Reading an antibody interface with a PqqD family protein

The starting design is an antibody Fv that sits against a helix and a strand of its target, a PqqD family protein from Paracoccus. All structures and binding effects described here come from computation, not experiment.

Target: MILQLGSVDFCRKVQILAYIPSPDCVACDMEEGIAILDLHSNTYFSLDPVGASVWRAIEASPSTLDDLARGIAGEYDVTPEVCRPDIAGLLDDMMQHGLVRTA

Starting design: VH: QITLKESGPTLVKPTQTLTLTCTVSGFSLADYNMNWIRQPPGKALEWLGVISYTNIIAYNAAFMSRLTITKDNSKNQVVLTMNNMDPVDTATYYCARWDPDYPPGVLDYWGQGTLVTVSS VL: DIQMTQSPSSLSASVGDRVTITCKASQDIDNKLAWYQQKPGKAPKLLIYDASSRFTGVPDRFSGSGYGTDFTFTISSLQPEDIATYFCQQNYESPLTFGQGTKLEIK

Predicted structure:
Amino acid sequence: MILQLGSVDFCRKVQILAYIPSPDCVACDMEEGIAILDLHSNTYFSLDPVGASVWRAIEASPSTLDDLARGIAGEYDVTPEVCRPDIAGLLDDMMQHGLVRTA
Amino acid sequence: QITLKESGPTLVKPTQTLTLTCTVSGFSLADYNMNWIRQPPGKALEWLGVISYTNIIAYNAAFMSRLTITKDNSKNQVVLTMNNMDPVDTATYYCARWDPDYPPGVLDYWGQGTLVTVSS
Amino acid sequence: DIQMTQSPSSLSASVGDRVTITCKASQDIDNKLAWYQQKPGKAPKLLIYDASSRFTGVPDRFSGSGYGTDFTFTISSLQPEDIATYFCQQNYESPLTFGQGTKLEIK
């Protein structure tokens, strides 16, 4: 964002962004992931196992990137630092497709 | 030099499963969305689906029961699997790239296409 | 699904002519329309996106206009290398849908 004199935190938009499911999306568990129907656009989505885990966590309760990174790190036996960039990219992509939004 | 190339069988019998591979170079599948499109002879192009740079997949509802799209970033490959092929599925199949920095669904680079014939 | 109807289905013109192809959407798609060029045996090439924006490296003689349901693609001065099929595509909503194409030939 725009540089602010004297504070990096203000310029970084440092806030806890919690993700929630988009209200028009309906999910169905599948053998190897999740299928989602966006009722607004009538678009069918499929998520791989990592995407499904992220979606389930968000669906269960509002979740921050750090919450999701810790959960995925534990599930796949990696560190949160290793998976965090990938989870951030996934969340951005989910938002672009209208599957999730920030609270 | 961005290239996309479709490969796979050119002849498939009815009821069989078609598997096509799109091999890419000049860009990373970790950064771009990949689409499958087909064109039946004498007809308009039909969009089949997309796999995003983070493995979100969206399918054309008309095909979703028969269609699976997967990718392997390390092999630079996107794979289309289409079950229960029928003679009406005879078409030239294309893969095409969508740069997520461009408007959704804008297909900036395409493969040359591969003709798949479904006949008994 | 949004139906895209192109006119004409084929067209012959002379080098230097102004060529116009139209595309009509079955519903309002704002400016979410792209134009592609495909030469025989070759991969399609993106020319225009967002109805009027030229893709990188596309010559100035190619242009597009329109909003809503009626769109126009124009080649201001036809060149010999412009022999191809041209087709439109809406990217307003899933599924992406395409016009049937216009085959352009040189007299």

Numbering is sequential along each chain, and residues marked VH or VL are the binder's. In CDR-H2, VH Ser52 and Thr54 hydrogen-bond to Asp93 on the target's helix, and VH Tyr53 rests against it. VH Asn55 hydrogen-bonds to the target's Asp48, while VH Ile56 nestles among its Leu47, Leu90, Asp93, Met94 and Leu99.

Along the strand, VH Ile57 and Tyr59 pair backbone to backbone with target Ser46 and Tyr44. VH Ala58 touches target Phe45, framework residues VH Ala61 and Met64 touch target Tyr44, and VL Ser94 meets target Thr43. Each mutant is compared with the parent, meaning the best design so far.

Would you expect VH T54N + L107F to loosen this binder's hold on the target?

Prediction: Yes, it loosens greatly. VH Thr54 lies against target Leu90 and bonds to Asp93, whereas VH Leu107 in CDR-H3 has no stable contact. The mutant cannot be placed reliably. Asparagine may fit the helix less well than branched threonine, but either change could be responsible.

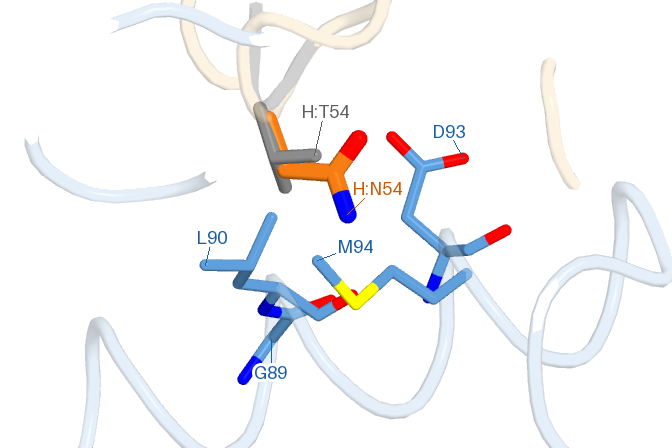
VH T54N overlaid on the parent's pose, with the old side chain gray, the new one orange, and target Gly89, Leu90, Asp93 and Met94 blue. Only one of the repeated predictions is pictured each time, with dashes for its possible hydrogen bonds; the text follows the consensus of the predictions, so the two can differ.

Does VH Y53S do anything to binding at all?

Prediction: Yes, it weakens it sharply. The parent's ring leans on target Asp93, and with serine no dependable binding arrangement emerges. Serine keeps a hydroxyl but is probably too short to cover that part of the helix.

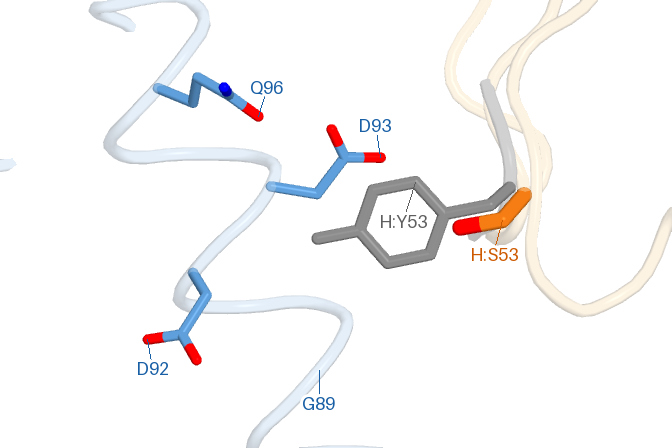
VH Y53S beside target Gly89, Asp92, Asp93 and Gln96.

With VH T54N + N55V, does the binder become less sticky toward the target?

Prediction: Yes, much less sticky. The original residues hydrogen-bond to target Asp93 and Asp48, respectively, and the mutant's placement is uncertain. Valine's side chain cannot donate a hydrogen bond, though its effect cannot be separated from that of T54N.

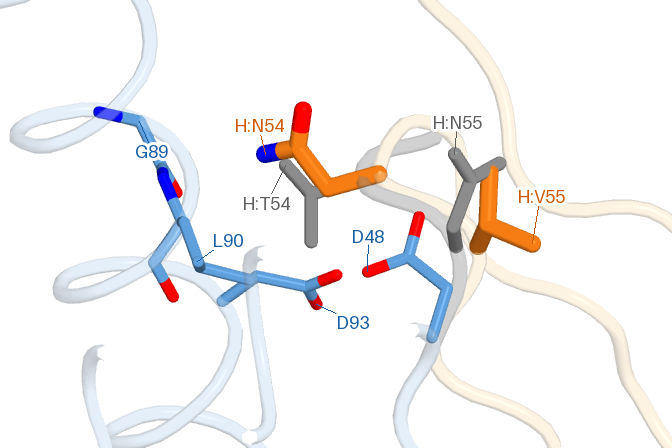
VH T54N + N55V with target Asp48, Leu90 and Asp93.

What's the likely effect of VH N55R?

Prediction: Likely a loss in binding. Arginine might seem a natural partner for target Asp48, but the mutant yields no trustworthy structure to support a salt bridge. Compact asparagine, which both touches and bonds to that acid, may suit the spacing better.

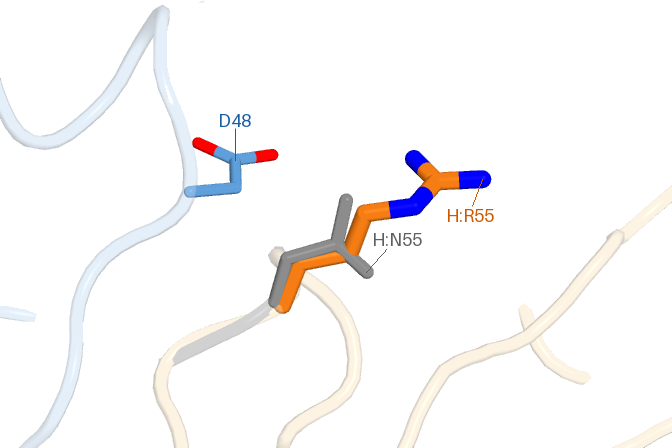
VH N55R next to target Asp48.

Could you tell whether VH Y53A improves affinity for the target?

Prediction: No, affinity drops steeply. A methyl group replaces the ring lying on target Asp93, and the binder has no clear position. Together with the serine result, this suggests that the site needs bulk.

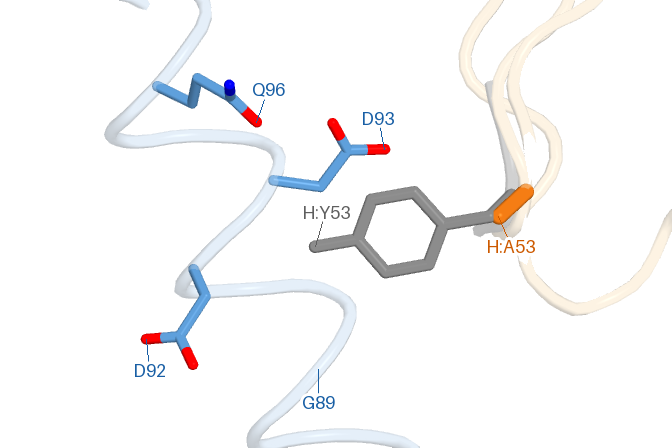
VH Y53A near target Gly89, Asp92, Asp93 and Gln96.

Would you expect VH N55Y + I56N to loosen the hold?

Prediction: Yes, it loosens. The changes replace the partner of target Asp48 and put a polar amide where isoleucine meets the target's leucines and Met94. Burying an unpaired amide is generally costly, but with paired changes and no reliable structure, that explanation is tentative.

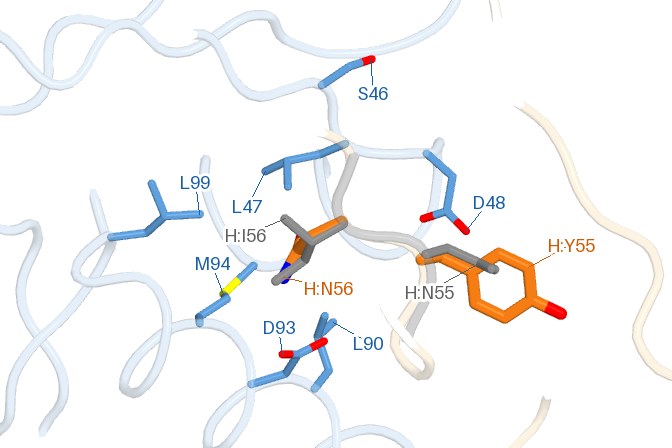
VH N55Y + I56N overlaid on the parent's pose, with target Leu47, Asp48, Leu90, Met94 and Leu99.

Does VH M34V do anything to binding?

Prediction: Yes, it strengthens it. Neither methionine nor valine at this CDR-H1 position keeps in touch with the target, so contacts do not explain the gain. The residue usually points into the antibody's core and may influence how the loops sit. This mutant becomes the parent.

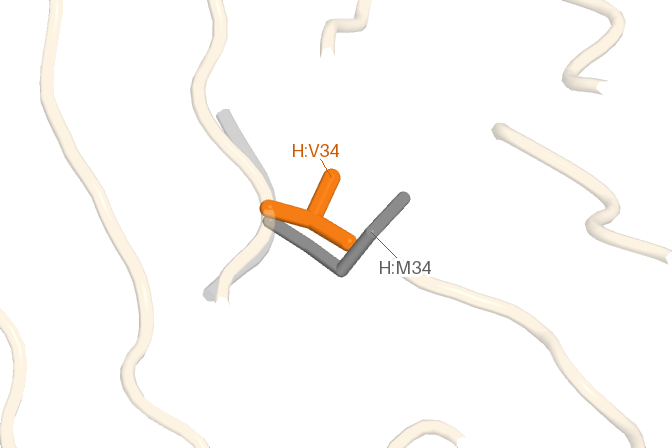
VH M34V, with no target residue close enough to draw.

With VH W98N + D101G, does the binder become less sticky?

Prediction: No, it becomes stickier. In the parent's CDR-H3, VH Trp98 presses against target Gln96 and His97. Its replacement makes no lasting contact, nor does either residue at VH position 101. The contacts offer no reason for the gain, although the loop may settle more comfortably. Both changes carry forward alongside M34V.

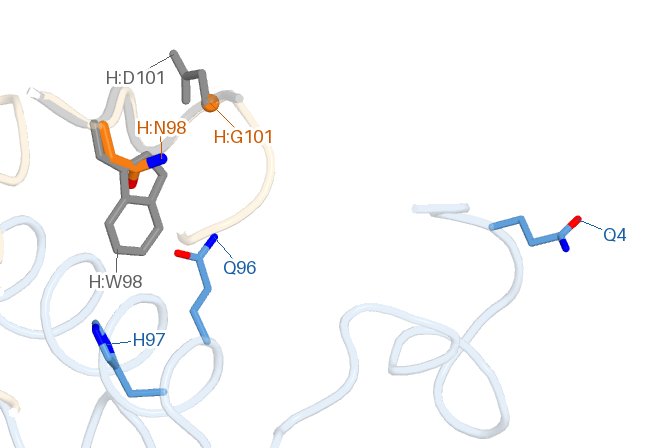
VH W98N + D101G with target Gln4, Gln96 and His97.

What's the likely effect of VH I56A + I57S?

Prediction: Likely a large loss in binding. In the parent, VH Ile56 fills the hydrophobic patch, and VH Ile57 touches target Ser46 while pairing with its backbone. The mutant has no convincing docked position. Serine can still form backbone bonds, so lost side-chain packing at either site is a plausible cause.

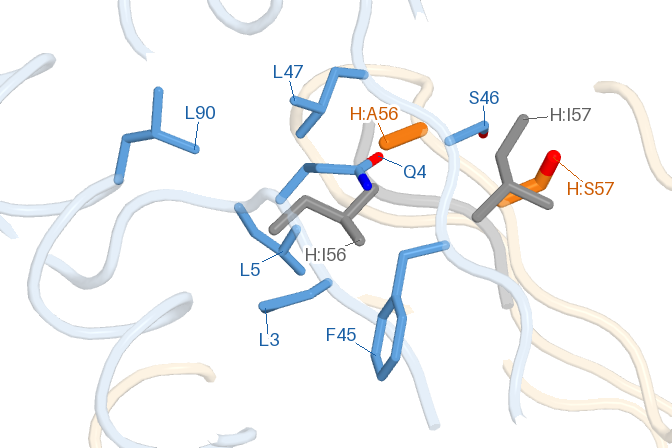
VH I56A + I57S among target Phe45, Ser46, Leu47 and Leu90.

Can you say whether VH Y53K + VL S94D improves affinity?

Prediction: No, affinity drops. In this parent, VH Tyr53 also hydrogen-bonds to the backbone of target Gly89. Lysine gives up that bond but stays against target Asp93 and forms a salt bridge, while VH Thr54 gains a backbone hydrogen bond to the same acid. In CDR-L3, VL Asp94 touches target Thr43 as serine does. Taking charges out of water may cost more than the new bonds repay, though neither change is tested alone.

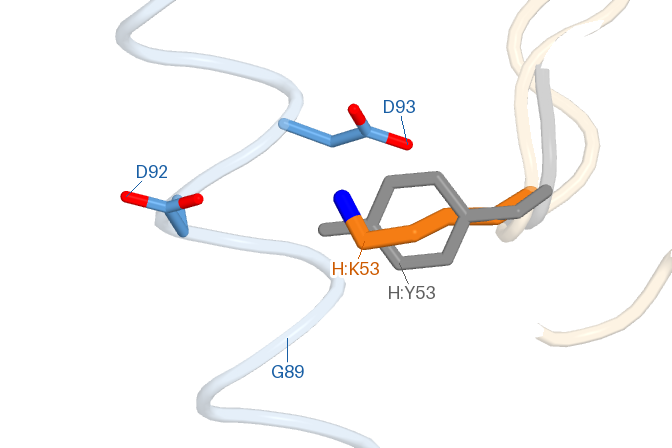
VH Y53K beside target Gly89, Asp92 and Asp93.

Would you expect VH S52R to loosen the binder's grip?

Prediction: Yes, it loosens greatly. Serine's hydrogen bond to target Asp93 gives way to packing and a salt bridge. However, VH Tyr53 no longer rests on that acid, and VH Ile56 loses target Leu99. The long arginine probably crowds its neighbours out of position.

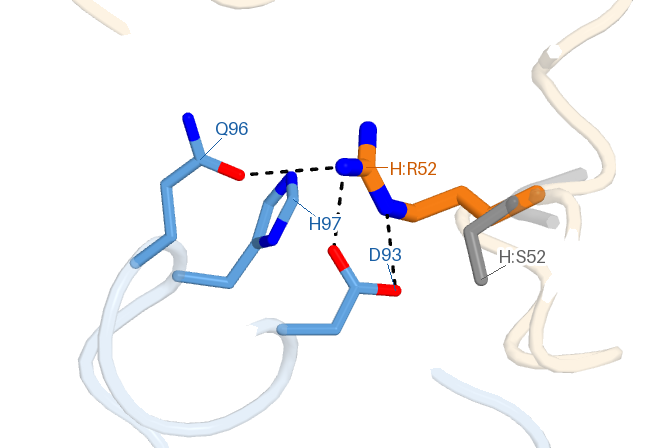
VH S52R with target Asp93, Gln96 and His97.

Does VH N55I + VL E93T affect binding at all?

Prediction: Yes, it weakens it severely. Isoleucine's side chain cannot reproduce the bond from VH Asn55 to target Asp48, while VL Glu93 in CDR-L3 only grazes target His40 to begin with. The mutant's placement is unresolved. The VH change seems the likelier cause, but this pair cannot establish that.

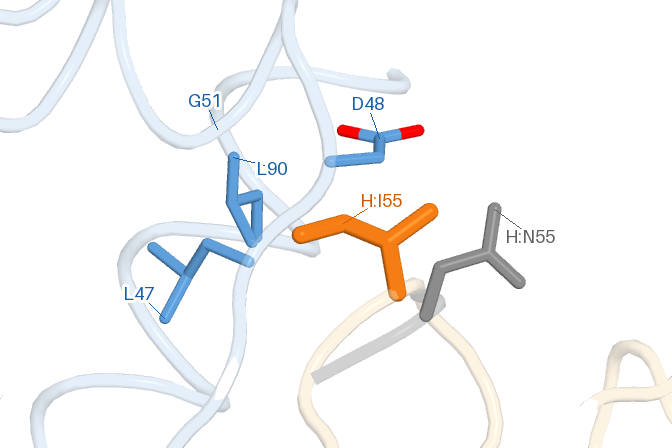
VH N55I near target Leu47, Asp48, Gly51 and Leu90.

With VL E93R, does the binder become less sticky?

Prediction: No, it is about equally sticky. Arginine, like glutamate, just brushes target His40. Tolerance of a charge reversal suggests that this peripheral position contributes little. The parent is retained.

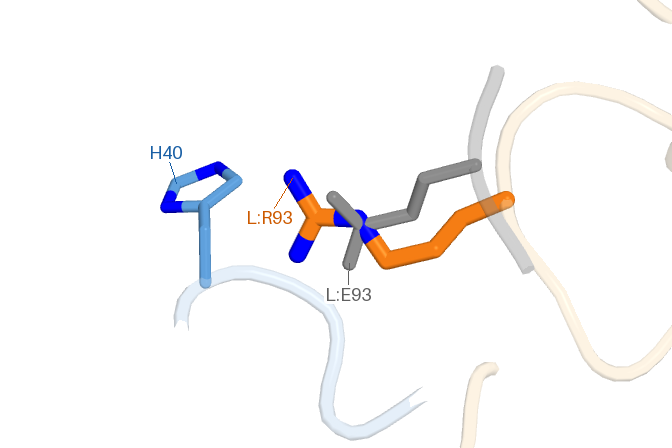
VL E93R beside target His40.

What's the likely effect of VH S52N + Y59F?

Prediction: Likely a loss in binding. VH Asn52 still bonds to target Asp93 and now presses against it. VH Phe59 keeps the backbone pairing with target Tyr44 but loses its packing there, as VH Ala61 gains contact. VH Tyr53 and Ile56 lose the same contacts as with S52R, hinting again at crowding, although Y59F may contribute.

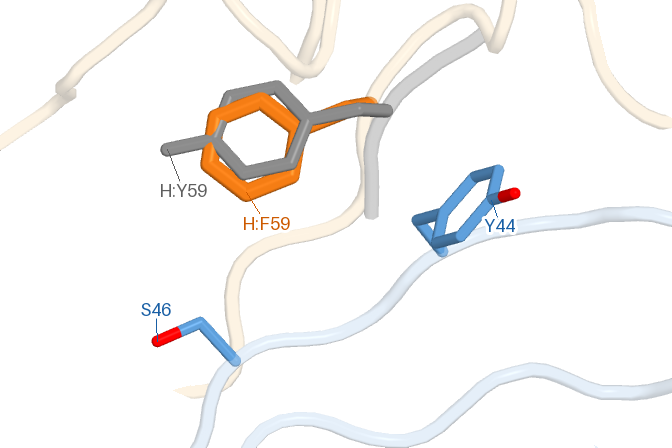
VH Y59F with target Tyr44 and Ser46.

Could you tell whether VL S94Y improves affinity?

Prediction: Yes, affinity improves. Serine touches only target Thr43. Tyrosine keeps that contact, adds a backbone hydrogen bond there, lies against target Phe45 and His97, and hydrogen-bonds to the histidine. Its ring and polar tip appear well suited to spanning strand and helix. This mutant becomes the parent.

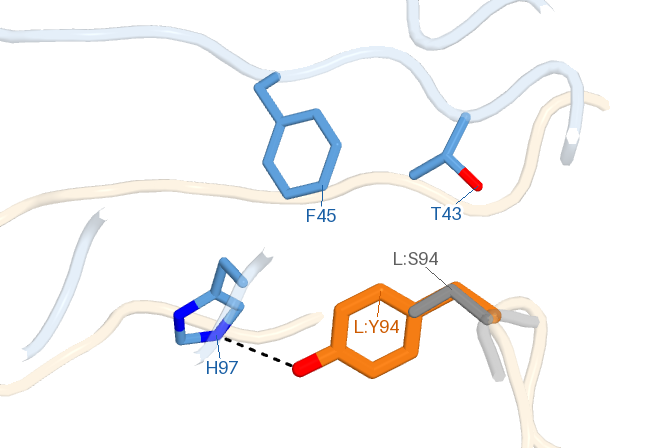
VL S94Y among target Thr43, Phe45 and His97.

Would you expect VH Y53L to loosen the hold?

Prediction: No, the hold is essentially unchanged. Leucine loses the bond to target Gly89 but still covers Asp93. Given the losses with serine and alanine, bulk seems to matter more than the hydroxyl. The parent keeps its tyrosine.

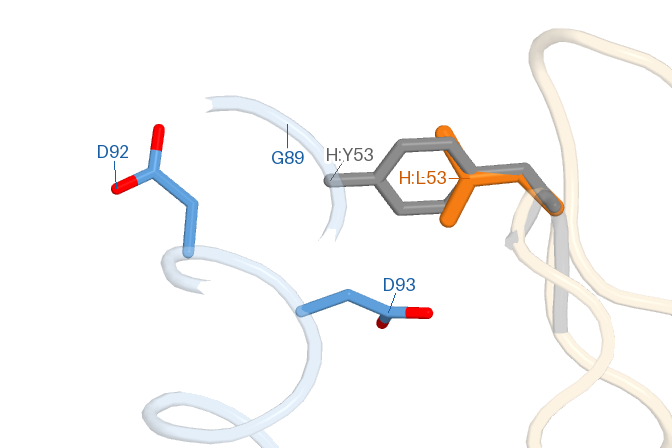
VH Y53L beside target Gly89, Asp92 and Asp93.

The best design of the series carries VH M34V + W98N + D101G and VL S94Y, and is predicted to bind far better than the start. Its confidently modelled interface retains the CDR-H2 contacts and includes CDR-H3, where VH Pro100 makes a backbone hydrogen bond to target Gln96 and VH Pro104 rests against the same residue.

Final design: VH: QITLKESGPTLVKPTQTLTLTCTVSGFSLADYNVNWIRQPPGKALEWLGVISYTNIIAYNAAFMSRLTITKDNSKNQVVLTMNNMDPVDTATYYCARNDPGYPPGVLDYWGQGTLVTVSS VL: DIQMTQSPSSLSASVGDRVTITCKASQDIDNKLAWYQQKPGKAPKLLIYDASSRFTGVPDRFSGSGYGTDFTFTISSLQPEDIATYFCQQNYEYPLTFGQGTKLEIK

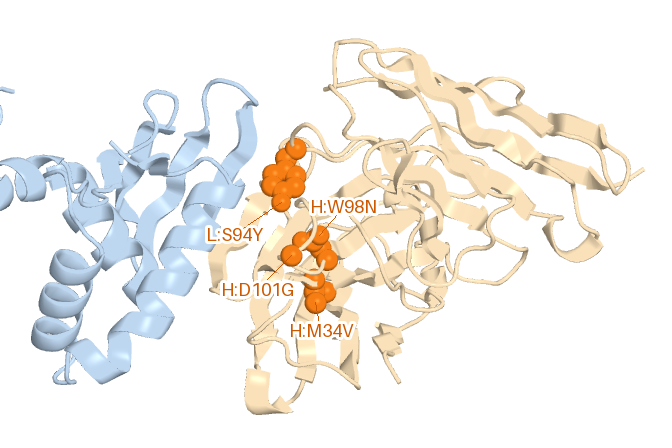
The final complex, with the target pale blue, the binder pale orange and side chains that differ from the start as orange spheres.

So what does this target want? The predictions favor a CDR-H2 that pairs with its strand through the backbones of VH Ile57 and Tyr59 and fills its hydrophobic patch with VH Ile56. They favor compact hydrogen-bonding side chains opposite its acids: VH Ser52 and Thr54 for Asp93, and VH Asn55 for Asp48. The evidence for VH positions 54, 56, 57 and 59 rests on contacts and paired changes only.

They also favor a bulky, uncharged residue at VH 53 and a tyrosine at VL 94 reaching target Phe45 and His97. Outside the direct contacts, they prefer VH Val34, and VH Asn98 together with Gly101. They argue against shrinking VH 53, enlarging VH 52, making VH 56 small or polar, and adding a long positive side chain simply because a target aspartate is nearby.